The target was a bacterial NADPH-dependent 7-cyano-7-deazaguanine reductase.

Target sequence: MSEEREKEGLKHLGNNTKYSMDYAPEVLETFVNKHPQNDYWVQFNCPEFTSFCPITGQPDFAEIRIAYLPNEKMVESKSLKLYLFSFRNHGDFHEDCINIIMKDLISLMNPKYIEVIGYFTPRGGISIYPFANYGMPNTKYEKMAEQRFIQHSIAK

Starting minibinder sequence: GAKESYEELLELVKDFPEIEDIVKELYDAFIYGGVSLSELYRFDKRLFAAVQKNVKSPKLIKKIWKVYNKLVEELIEENPEKLYLPN

All structures and binding changes described here came from computational prediction, not from measurement.

The first candidate, Lys62Arg in the binder's fourth helix, was predicted to be tolerated. Lysine had rested against the target's Thr56 and Gly57, whereas arginine, also long and positively charged, reached only Thr56. The Gly57 contact seemed dispensable, and the starting design remained the current lead.

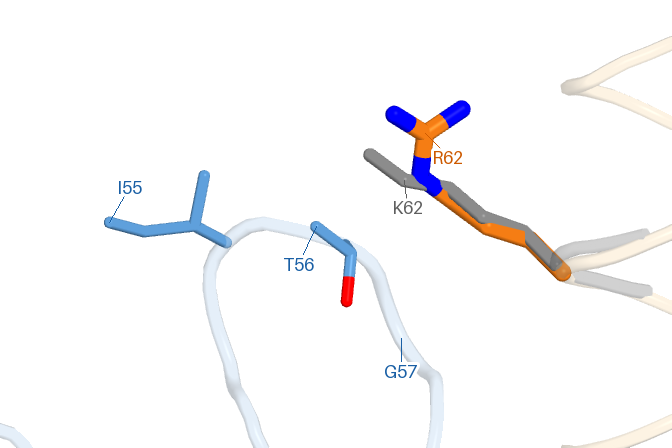
Lys62Arg beside target Ile55, Thr56 and Gly57, with the old side chain gray, the new one orange and target residues blue. Here and below, any dashes link polar atoms that lie close in one sampled model; the description keeps to bonds found in a majority of the models.

Tyr41Met, in the third helix, was predicted to be damaging and was dropped. Tyrosine had packed against the target's Glu48 and Phe61, but methionine kept only Glu48. A flexible chain was probably a poor substitute for a flat ring next to Phe61.

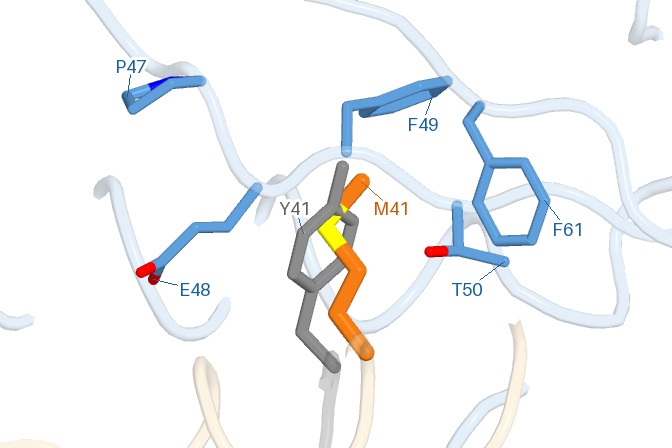
Tyr41Met with target Glu48, Phe49, Thr50 and Phe61.

The pair Tyr41Phe + Leu83Ile was predicted to be advantageous and became the current lead. Phenylalanine preserved both of tyrosine's contacts without the hydroxyl. In the binder's tail loop, isoleucine still leaned on the target's Tyr19, but lost leucine's backbone hydrogen bond to it and the contact with target Phe85.

The binder's Trp65 and Asn69 also reached target Phe52, and Asn69 gained a hydrogen bond to target Asn89. Those additions had appeared with Tyr41Met too, so they could not explain the gain alone, and neither mutation could be credited separately.

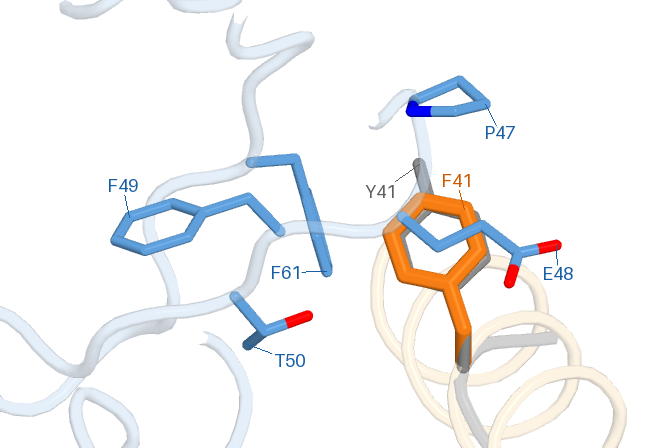
Tyr41Phe with target Glu48, Phe49, Thr50 and Phe61.

Asn69Thr, in the fourth helix, was predicted to be damaging. Asparagine had hydrogen-bonded to the target's Arg88 and Asn89 while touching Phe52. Threonine kept only the Phe52 contact, perhaps because its shorter side chain could not reach the polar partners. The current lead stood.

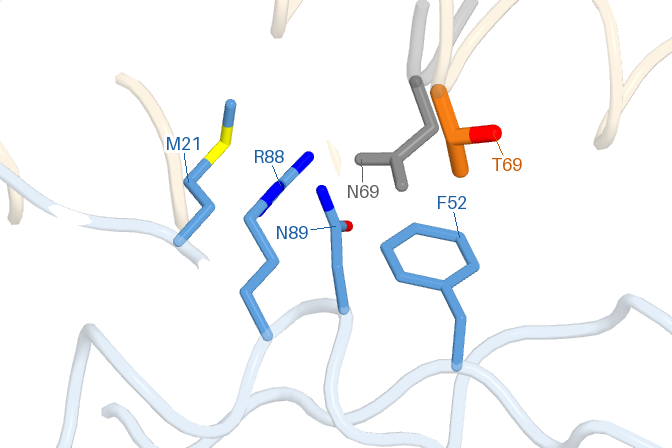
Asn69Thr with target Met21, Phe52, Arg88 and Asn89.

Near the end of the binder's tail, Pro86Glu was predicted to be tolerated. Neither residue made a lasting contact with the target, which plausibly explained why added charge and flexibility mattered so little. It was not carried forward.

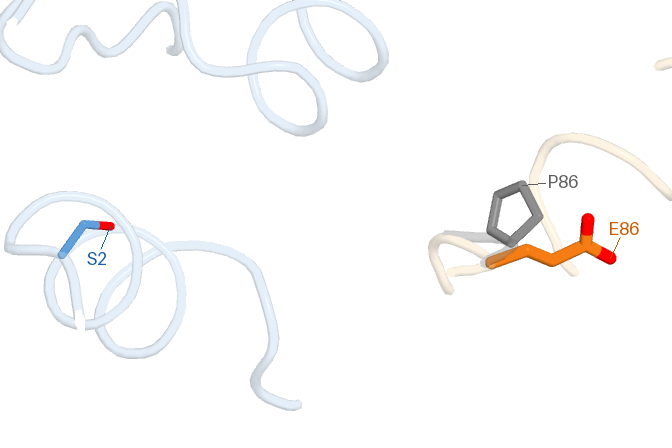
Pro86Glu with target Ser2.

For Ile61Glu, in the fourth helix, the prediction was advantageous. Isoleucine had only pressed against the target's Gln58, while glutamate kept that contact and added a hydrogen bond. A carboxylate can accept such a bond from a glutamine amide, so it probably suited this polar spot better.

Nearby, the binder's Lys62 gained a hydrogen bond to the backbone of target Ile55, Trp65 traded target Phe52 for Gly57, and Tyr68 took up contact with Phe52. This candidate became the current lead, carrying Tyr41Phe + Ile61Glu + Leu83Ile.

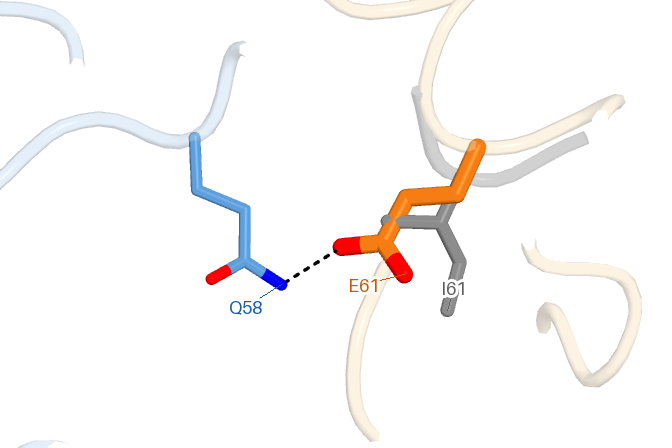
Ile61Glu with target Gln58.

One helical turn along, Trp65Ile was predicted to be severely damaging and was discarded. The broad indole ring had covered the target's Gly57, Gln58 and Pro59, whereas isoleucine touched only Phe52. The binder's Glu61 and Tyr68 lost packing as well. Hydrophobicity alone apparently could not replace a large, flat surface.

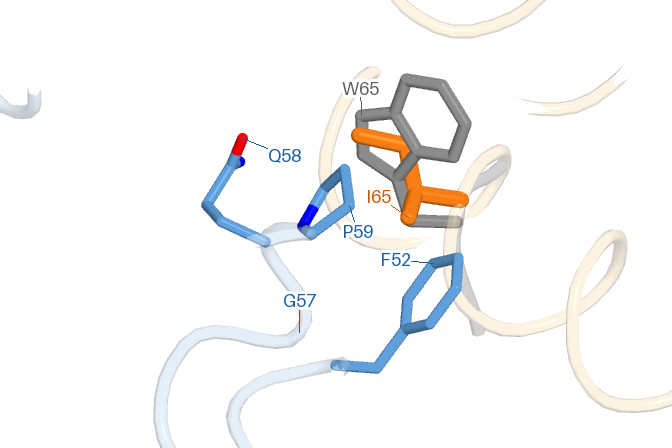
Trp65Ile with target Phe52, Gly57, Gln58 and Pro59, the old binder laid onto the new pose.

Two third-helix mutations, Leu37Ile + Phe41Gln, were together predicted to be strongly damaging. Isoleucine retained leucine's contacts with the target's Tyr19, Lys81 and Phe85. Glutamine still lay against target Glu48 and Phe61, and added hydrogen bonds to Thr50 and the backbone of Glu48 and Phe49.

The contacts did not explain the decline. Losing the ring at position 41 may have been costly, as methionine had suggested, but a poorer fit of isoleucine could not be excluded. Extra hydrogen bonds were no guarantee of improvement, and both mutations were left behind.

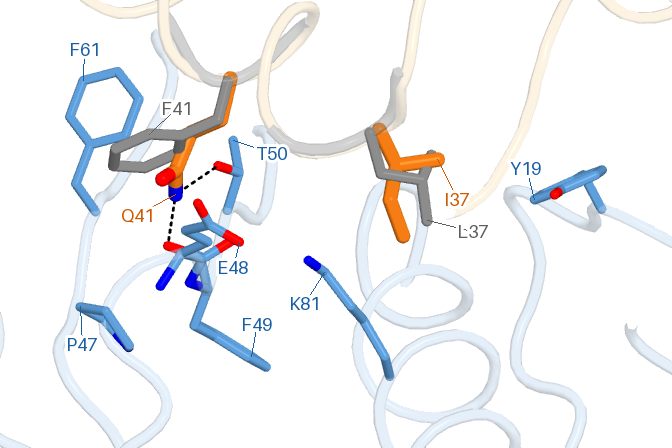
Leu37Ile + Phe41Gln with target Tyr19, Glu48, Phe49, Thr50, Phe61 and Lys81.

Leu37Phe was predicted to be damaging relative to the current lead, which was kept. The ring still met the target's Tyr19 and Phe85, but touched Leu82 instead of Lys81. Meanwhile, the binder's Leu85 lost both its packing and its backbone hydrogen bond with Tyr19. The bulkier residue may have displaced the neighboring tail.

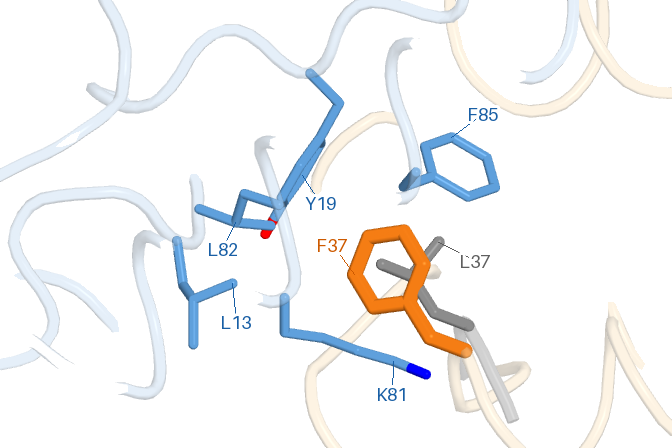
Leu37Phe with target Leu13, Tyr19, Lys81, Leu82 and Phe85.

Back in the fourth helix, Asn69Leu + Glu73Met was predicted to be damaging and was not adopted. Leucine touched the target's Phe52 and Asn89, but its side chain could form neither of asparagine's hydrogen bonds. Methionine kept glutamate's contact with target Met21 and removed a negative charge close to target Asp22. Any relief of repulsion was presumably outweighed by the lost bonds, although the two effects were not separated.

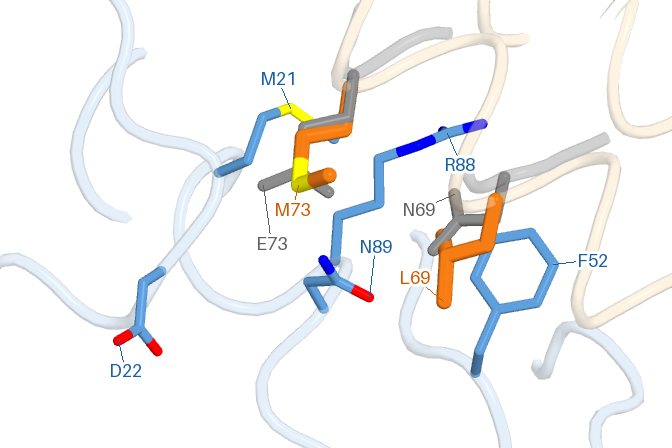
Asn69Leu + Glu73Met with target Met21, Asp22, Phe52, Arg88 and Asn89.

The prediction for Asn69Ile + Tyr84Glu was damaging, leaving the current lead in place. Isoleucine kept only the contact with target Phe52. In the tail, where tyrosine had just grazed target Tyr19, glutamate made a backbone hydrogen bond to it, but the binder's Leu85 came away from target Lys78 and Lys81. Either mutation could have contributed, though every replacement of Asn69 had sacrificed the same hydrogen bonds and accompanied a decline.

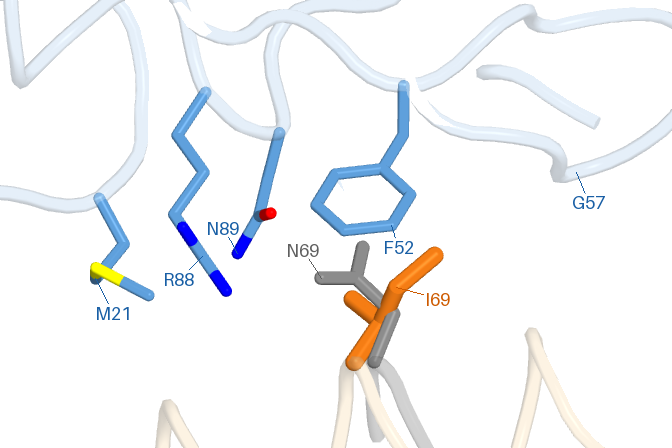
Asn69Ile with target Met21, Phe52, Gly57, Arg88 and Asn89.

Trp65Thr was predicted to be highly damaging and was rejected. Threonine hydrogen-bonded to the backbone of the target's Gly57, but gave up tryptophan's packing across Gly57, Gln58 and Pro59. The binder's Lys66 found new contacts with target Pro54 and Gly57, to little avail. As with isoleucine, the side chain was probably too small for this patch.

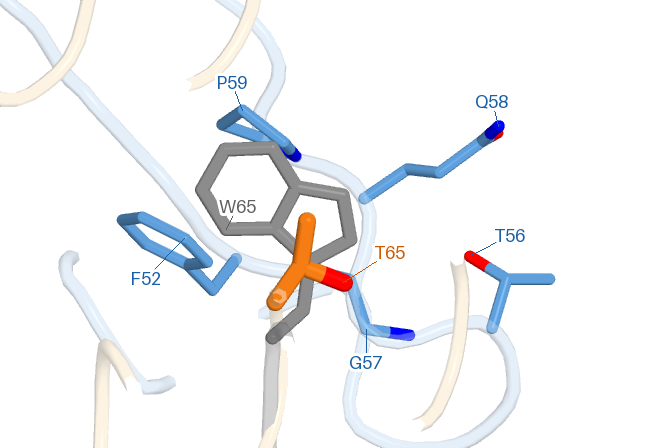
Trp65Thr with target Phe52, Thr56, Gly57, Gln58 and Pro59.

At the binder's C terminus, Asn87Gln was predicted to be tolerated but offered no reason to change the current lead. Neither amide engaged the target consistently, so an extra methylene had little to affect.

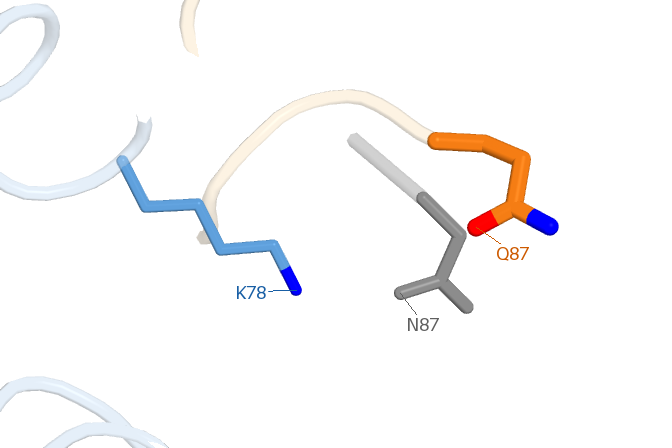
Asn87Gln with target Lys78.

Lys62Ala was predicted to be tolerated, leaving the current lead unchanged. Alanine lost lysine's hydrogen bond to the backbone of target Ile55 and only brushed Thr56. Together with the arginine result, this suggested that the position contributed little, and that this bond was unlikely to explain the benefit of Ile61Glu.

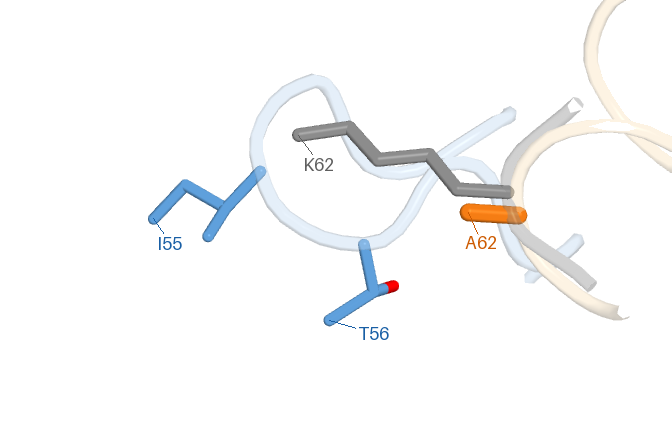
Lys62Ala with target Ile55 and Thr56.

In the tail, Tyr84Phe was predicted to be tolerated and was not kept. Both rings only skimmed the target's Tyr19, so the hydroxyl appeared to have no important role.

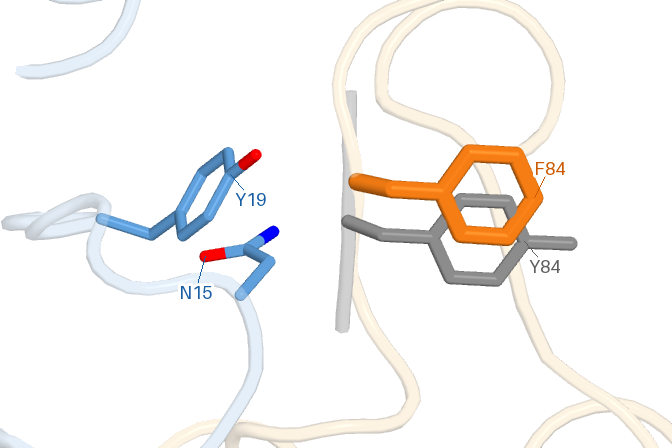
Tyr84Phe with target Asn15 and Tyr19.

The best design overall carried Tyr41Phe + Ile61Glu + Leu83Ile. It had a confidently modelled interface and was predicted to bind far better than the starting design.

Final sequence: GAKESYEELLELVKDFPEIEDIVKELYDAFIYGGVSLSELFRFDKRLFAAVQKNVKSPKLEKKIWKVYNKLVEELIEENPEKIYLPN

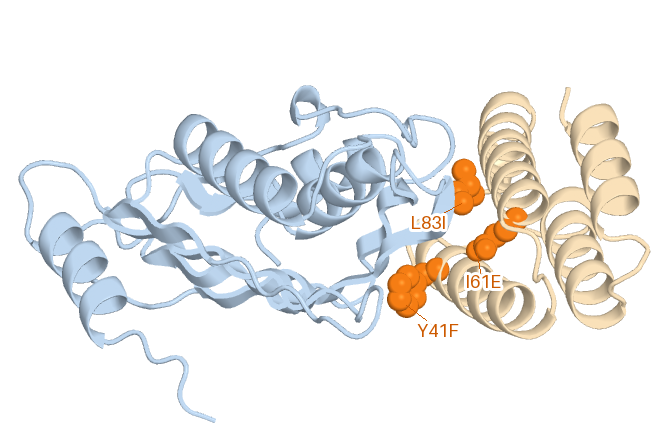
The final complex, with the target pale blue, the binder pale orange and side chains that differ from the start as orange spheres.

Against this target, the predictions favored a large aromatic side chain at binder position 65, spread over target Gly57 to Pro59, and an aromatic ring at 41, against target Glu48 and Phe61. They also favored well-placed polar partners: binder Glu61 for target Gln58, and binder Asn69 for target Arg88 and Asn89. Leucine suited position 37, where it joined the binder's Ile83 and Leu85 around target Tyr19. Binder Asp44 formed a salt bridge with target Arg88 in both the starting and final models, but was never varied.

Binder positions 62, 86 and 87 accepted the substitutions tried, and 84 accepted phenylalanine. The predictions argued against shrinking Trp65, giving up the hydrogen bonds of Asn69, adding bulk at 37, or trading the ring at 41 for a flexible chain, even one offering new hydrogen bonds.